Scientist: What surface does this minibinder cover on acyl-coenzyme A thioesterase 13 from Hyphomicrobiales?

The target sequence is: MTNVESGTRTPIPPHARAHSRALVEHPFQRHCGLEILDQAPGRCRTRLRVAPATDNLSQALHGGVTYAMIDVTSMLATLPLLAAEEYAVSTSMATTILTAVPRGAQAEFESEVIRAGRTMIVTETKAFRMEADGARTLFATAQISKVRLAQDIRAPNP

The starting binder is: SDYEEIEYAYEYIEDAMYYLEEGDENESTYGYSFVRFARSAVKEVNDKEFRKKFFALYRRAMRTEDDEEFMEILEELEELLLDFLEANSN

Co-folded model of the target and the binder:
Amino acid sequence: MTNVESGTRTPIPPHARAHSRALVEHPFQRHCGLEILDQAPGRCRTRLRVAPATDNLSQALHGGVTYAMIDVTSMLATLPLLAAEEYAVSTSMATTILTAVPRGAQAEFESEVIRAGRTMIVTETKAFRMEADGARTLFATAQISKVRLAQDIRAPNP
Amino acid sequence: SDYEEIEYAYEYIEDAMYYLEEGDENESTYGYSFVRFARSAVKEVNDKEFRKKFFALYRRAMRTEDDEEFMEILEELEELLLDFLEANSN
Repeated sequence: MTNVESGTRTPIPPHARAHSRALVEHPFQRHCGLEILDQAPGRCRTRLRVAPATDNLSQALHGGVTYAMIDVTSMLATLPLLAAEEYAVSTSMATTILTAVPRGAQAEFESEVIRAGRTMIVTETKAFRMEADGARTLFATAQISKVRLAQDIRAPNP
Repeated sequence: SDYEEIEYAYEYIEDAMYYLEEGDENESTYGYSFVRFARSAVKEVNDKEFRKKFFALYRRAMRTEDDEEFMEILEELEELLLDFLEANSN
């Protein structure tokens, strides 16, 4: 994939496509109803609808689900920038929740890799509540730092 | 085949150059990832002298933090890969 507007230069590598599919189809992501809307090297947009299984006591999207789906979406943005033998682990996350997303509403997560260095990858995510009139309201922001692992060490604690 | 792997590597180096030249502020660092993709392809190349030349340039590329130097190394990598492809075409 090239620049987002053209979308024609380099496809997502097959290993990244396979890993992204496995990630989105994992039981937790399926339980939350997360789906990929768009993915390119360094970018990903995802969406879910707030259901009773994923809301809180005020019938709004659970804060923990928000943190998890931000992390998942940031990894989906990162995967096309990793080689087949590489892995990345999140080392820090700073998230600000600005407003609630009520049950039945849709949330969209937009992640972008803002630095893909030799060892460190930094992502930024904006999360939006979709309004009935088609507008979008920012409900959360996050920055996540990740470290590349370029060995067969696929998990921190094997 | 060596030709197929070097063809993949060539395309990845072109992608790295694209992001460095045409990418926005965030995308300008993506080039390192594509150089790593090229390395993965070249690891499967049987020609030992070609691999030796490629990895020497690869190590330089991964050490630099200067965009002008990085672009110069990418141009050297592109030339190395293209020379092989042209010598083995048809």

Colleague: It covers a hydrophobic patch around the target's Pro13, Leu81 and Leu82, bordered by charged residues including Glu85, Glu86, Arg118 and Arg148. All structures and binding effects here are computed rather than measured.

Scientist: With that binder as the baseline, what does Tyr18Glu + Tyr32Arg + Arg63Gln do?

Colleague: Tyr32 rests against target Arg118, while Tyr18 and Arg63 graze target Asn3 and Arg118, respectively. The candidate ranks far worse, with no reliable placement. An arginine facing Arg118 may be repelled, though that mutation isn't isolated.

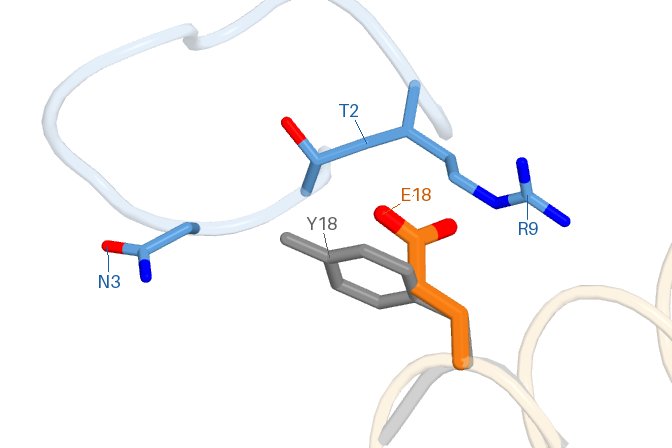
Tyr18Glu is overlaid on the earlier pose near target Asn3 and Arg9, with the old side chain gray, the new orange and target residues blue. Throughout, dashed lines are the polar contacts of just the one model drawn; the text follows the consensus of the predictions, so the two can differ.

Scientist: What about Glu14Phe + Asp24Glu?

Colleague: Glu14 brushes target Arg9, and Asp24 sits near the similarly charged target Glu112. Predicted affinity decreases, and the binding arrangement is uncertain. The contacts offer no clear explanation.

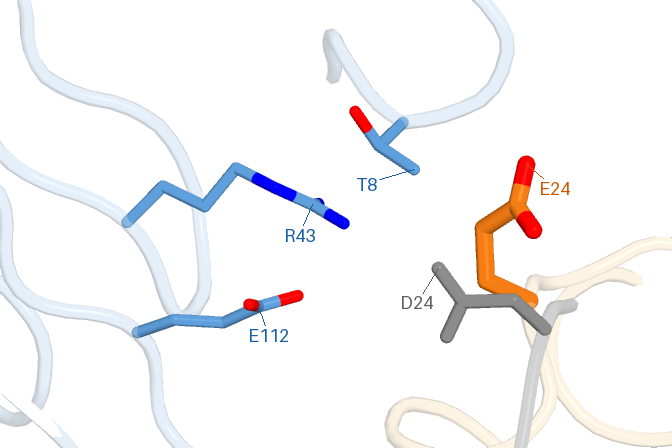
Asp24Glu is shown with target Arg43 and Glu112.

Scientist: And Tyr32Met + Ser33Val + Glu65Gln?

Colleague: Tyr32 and Glu65 lie against target Arg118, the glutamate forming a salt bridge. Ser33, in helix 2, hydrogen-bonds to the target's Leu81 backbone and Arg148. This candidate greatly underperforms in silico and cannot be placed confidently. Valine lacks serine's hydroxyl and glutamine lacks a charge, so lost polar contacts may contribute.

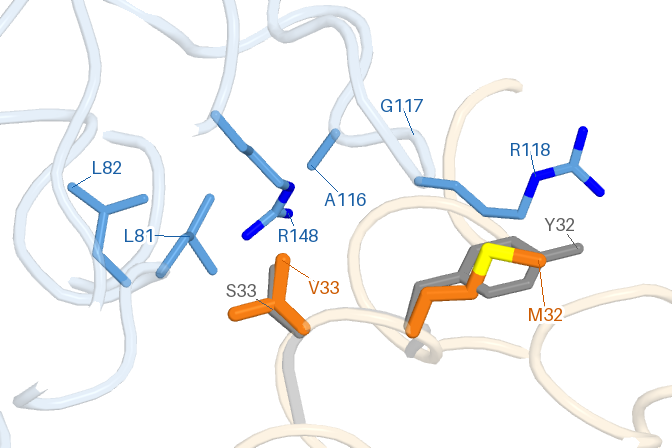
Ser33Val + Tyr32Met is overlaid on the earlier pose beside target Leu81, Arg118 and Arg148.

Scientist: How does Tyr18Ser + Tyr30Leu + Thr64Gln fare?

Colleague: Tyr18 and Thr64 hardly meet the target, but the loop residue Tyr30 nestles against its Gly42, Leu81, Val113 and Ala116, hydrogen-bonding to the Val113 backbone. Predicted affinity decreases sharply. No dependable pose emerges, perhaps because leucine replaces neither the ring nor the hydroxyl.

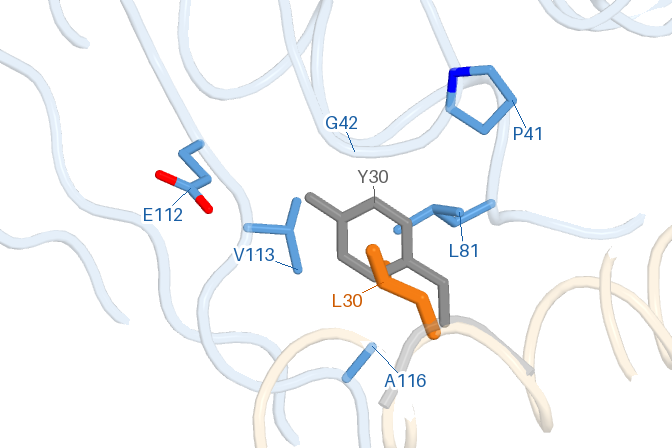
Tyr30Leu is shown with target Gly42, Leu81 and Val113.

Scientist: What happens with Asp15Pro + Glu65Met?

Colleague: Asp15, in helix 1, pairs with target Arg9 and hydrogen-bonds to target Thr10; Glu65 pairs with target Arg118. The candidate ranks worse. Neither replacement holds a contact, although binder Phe34 gains packing against target Leu81. Lost salt bridges or proline's disruption of the helix could be responsible.

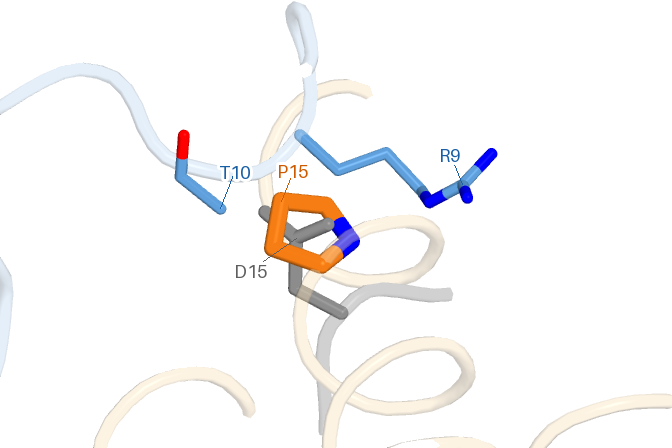
Asp15Pro appears beside target Arg9 and Thr10.

Scientist: And Glu14Met + Tyr19Leu + Asn26Phe?

Colleague: Glu14 and Tyr19 make only glancing contacts, while the loop residue Asn26 hydrogen-bonds to target Glu112 and touches target Ile114. The ranking is essentially unchanged. Phe26 lies against both residues without the hydrogen bond, suggesting that bond is dispensable. The starting design remains the baseline.

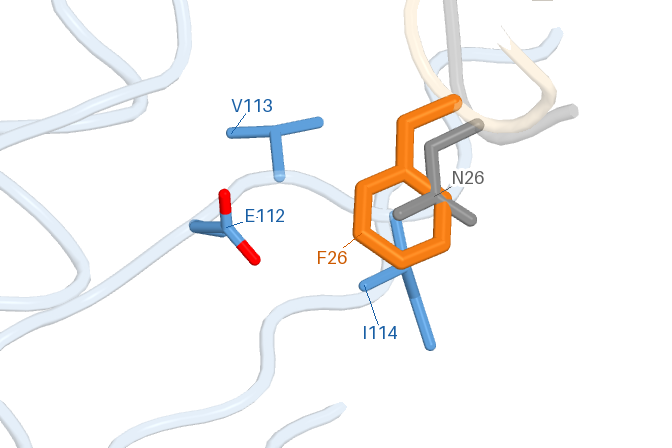
Asn26Phe appears with target Glu112 and Ile114.

Scientist: What does Asp15Ala + Arg36Met do?

Colleague: Asp15 engages target Arg9 and Thr10. Arg36, in helix 2, forms a salt bridge with target Glu86 and a hydrogen bond to the target's Arg118 backbone, but lies against positively charged target Arg148. Predicted affinity stays about level, so the baseline stands. Ala15 only skims Thr10, while Met36 packs against Arg118 and Arg148. New packing and less repulsion may offset the lost salt bridges.

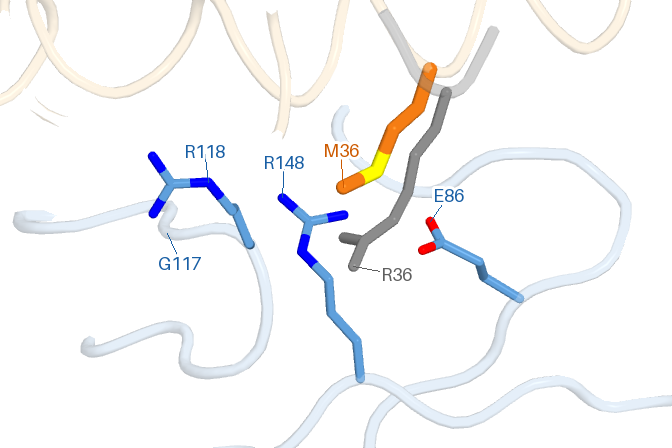
Arg36Met is shown with target Glu86, Arg118 and Arg148.

Scientist: How about Glu14Asp + Ser33Lys + Arg36Lys?

Colleague: Glu14 is peripheral, Ser33 bonds to target Leu81 and Arg148, and Arg36 pairs with target Glu86. This combination ranks far worse, with no trustworthy pose. A long, positive lysine may fit poorly in serine's place beside Arg148.

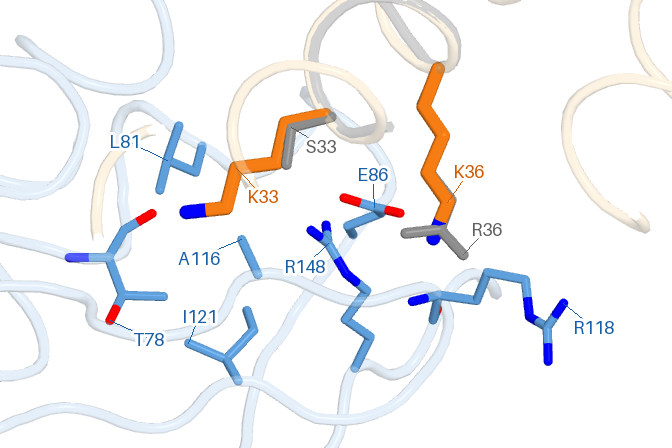
Arg36Lys + Ser33Lys is overlaid on the earlier pose near target Leu81, Glu86 and Arg148.

Scientist: And Arg36Lys + Glu65Asp?

Colleague: The old residues form salt bridges with target Glu86 and Arg118, respectively. The candidate ranks better and becomes the baseline. Both bridges survive, Lys36 lacks arginine's packing against target Arg148, and binder Phe34 gains contact with target Leu81. Shorter side chains of the same charge may fit more comfortably, but neither mutation can take sole credit.

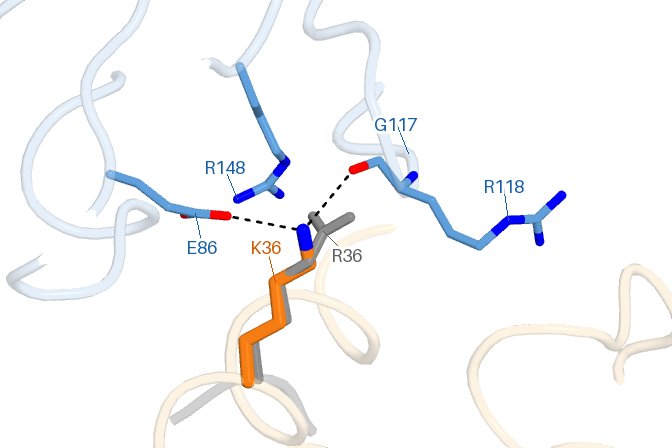
Arg36Lys appears among target Glu86, Arg118 and Arg148.

Scientist: What comes of Lys36Arg + Phe37Ile + Lys43Arg?

Colleague: Along helix 2, Lys36 pairs with target Glu86, Phe37 covers target Pro13, Leu81, Leu82 and Ala83, and Lys43 has no lasting contact. Predicted affinity increases, and all three mutations carry forward. Arg36 keeps the bridge, Ile37 covers the same patch, and Arg43 pairs with target Glu85 and touches target Ile153. Binder Tyr8 and Tyr12 also gain contacts, possibly because the smaller isoleucine lets helix 1 settle closer.

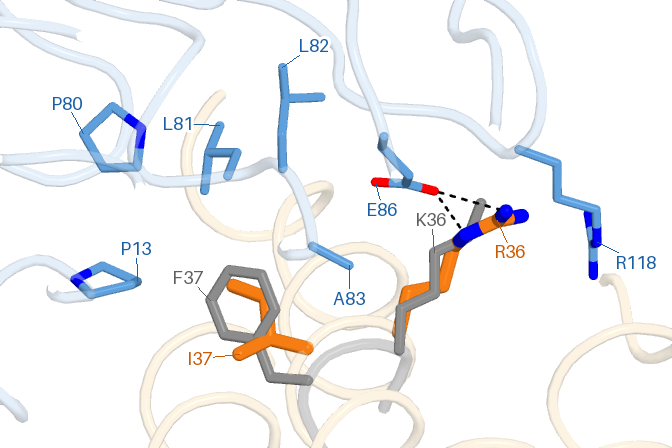
Phe37Ile + Lys36Arg is shown with target Pro13, Leu81, Leu82 and Glu86.

Scientist: What about Ser33Trp + Asp65Gln?

Colleague: Ser33 bonds to target Leu81 and Arg148, and Asp65 pairs with target Arg118. The candidate underperforms heavily in silico, leaving its placement unresolved. Tryptophan is probably too bulky here, and losing the negative charge may add to the cost.

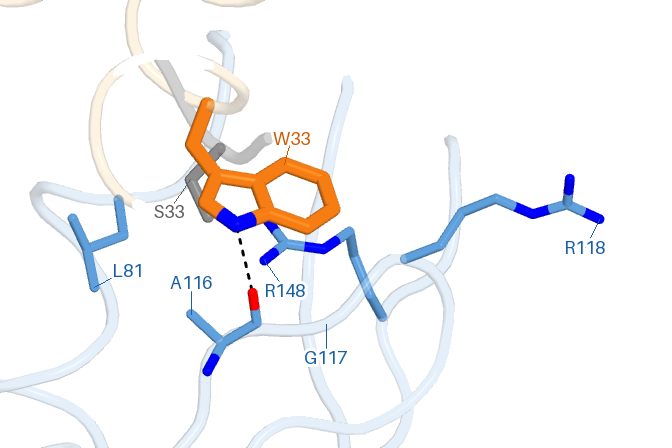
Ser33Trp appears with target Leu81 and Arg148.

Scientist: And Tyr30Val + Arg36Trp?

Colleague: Tyr30 sits against target Leu81 and bonds to the target's Val113 backbone, while Arg36 pairs with target Glu86. Predicted affinity decreases steeply, without a convincing pose. Valine likely cannot span tyrosine's site, and tryptophan adds bulk while removing a charge.

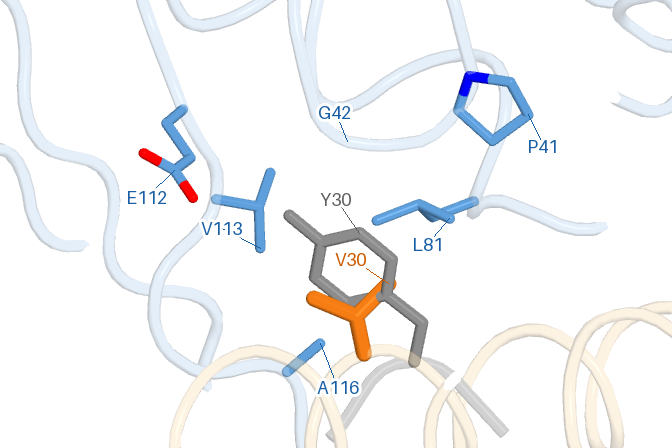
Tyr30Val is shown with target Gly42, Leu81 and Val113.

Scientist: How does Glu25Asp + Asn26Ile + Arg36Lys fare?

Colleague: Glu25 has no stable partner, Asn26 bonds to target Glu112, and Arg36 pairs with target Glu86. This candidate outperforms the baseline in silico and replaces it. Asp25 grazes target Arg115, Ile26 holds no contact, and Lys36 keeps its bridge while packing against target Arg118 and Arg148. Binder Glu27 switches its salt bridge from target Arg43 to Arg115 and forms a backbone-to-backbone hydrogen bond with target Ala116. Binder Asp24 loses both its bridge to Arg43 and its proximity to Glu112. The gain may therefore come partly from a rearranged loop.

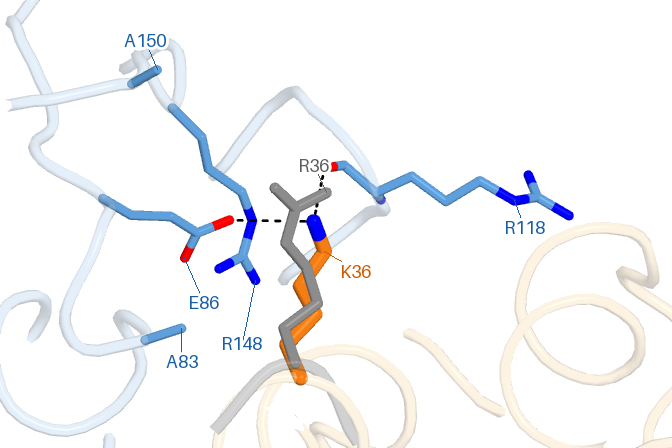
Arg36Lys is drawn with target Glu86, Arg118 and Arg148.

Scientist: What does Tyr8Trp + Glu27Ile + Ile37Pro do?

Colleague: Tyr8 rests on target Pro13 and Pro14, Glu27 holds target Arg115 and Ala116, and Ile37 covers the hydrophobic patch. The candidate ranks far worse, and the binder shifts. Trp8 retains both prolines, but Ile27 disengages and Pro37 misses Pro13. The lost loop contacts and a proline within helix 2 are plausible causes.

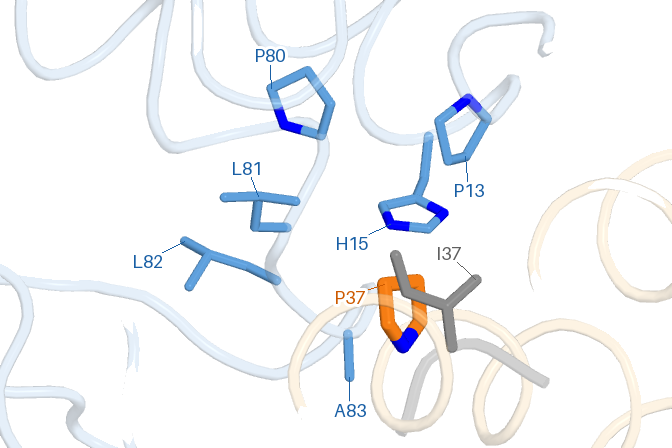
Ile37Pro appears with target Pro13, Leu81 and Leu82.

Scientist: And Tyr8Met + Glu27Gln + Ser40Ile?

Colleague: Tyr8 and Glu27 have those same partners, and Ser40 hydrogen-bonds to target Glu85. Predicted affinity decreases greatly. In an altered pose, Met8 and Ile40 scarcely reach the target, Gln27 has no steady partner, and binder Arg39 loses its salt bridge with Glu85. Several weakened contacts probably add up.

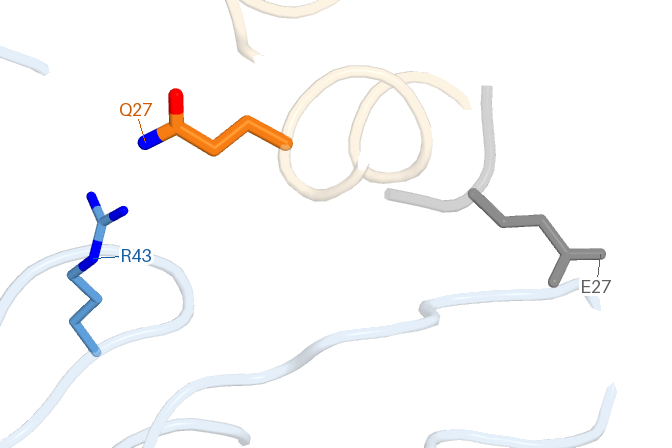
Glu27Gln is shown near target Arg43, with the old binder overlaid on the new pose.

Scientist: Which design comes out best overall?

Colleague: The one carrying Glu25Asp + Asn26Ile + Arg36Lys + Phe37Ile + Lys43Arg + Glu65Asp, which ranks far better than the start.

Its sequence is: SDYEEIEYAYEYIEDAMYYLEEGDDIESTYGYSFVKIARSAVREVNDKEFRKKFFALYRRAMRTDDDEEFMEILEELEELLLDFLEANSN

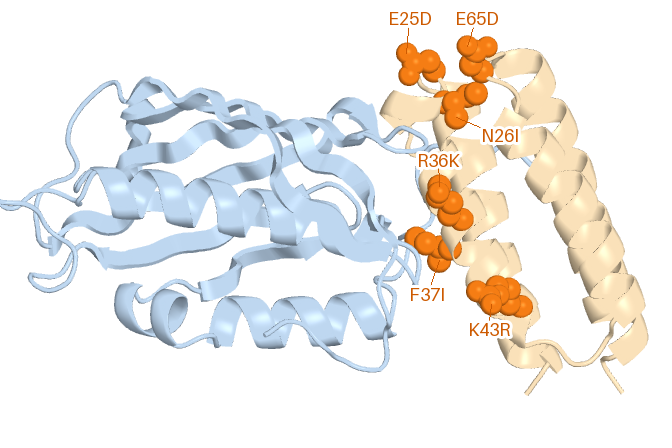
The final complex shows the target in pale blue and the binder in pale orange, with side chains that differ from the start as orange spheres.

Scientist: So what does this target want from a binder?

Colleague: The predictions favor a tyrosine at binder position 30, reaching the target's Val113 backbone, a small hydrogen-bonding serine at 33, and hydrophobic residues at 34 and 37 against target Leu81. Binder Tyr8 and Tyr12 cover the target's proline-rich stretch, and Tyr32 lies against target Arg118.

Around that center, they favor complementary polar groups: binder Glu27 for target Arg115, binder Arg39 and Ser40 for target Glu85, and probably an acid at 65. Lysine or arginine at 36 suits target Glu86, though methionine appears tolerated.

They disfavor candidates that enlarge Ser33, replace Tyr30 with an aliphatic residue, put proline in a helix or remove Glu27's charge. Because the mutations come in groups, each of these preferences remains an inference.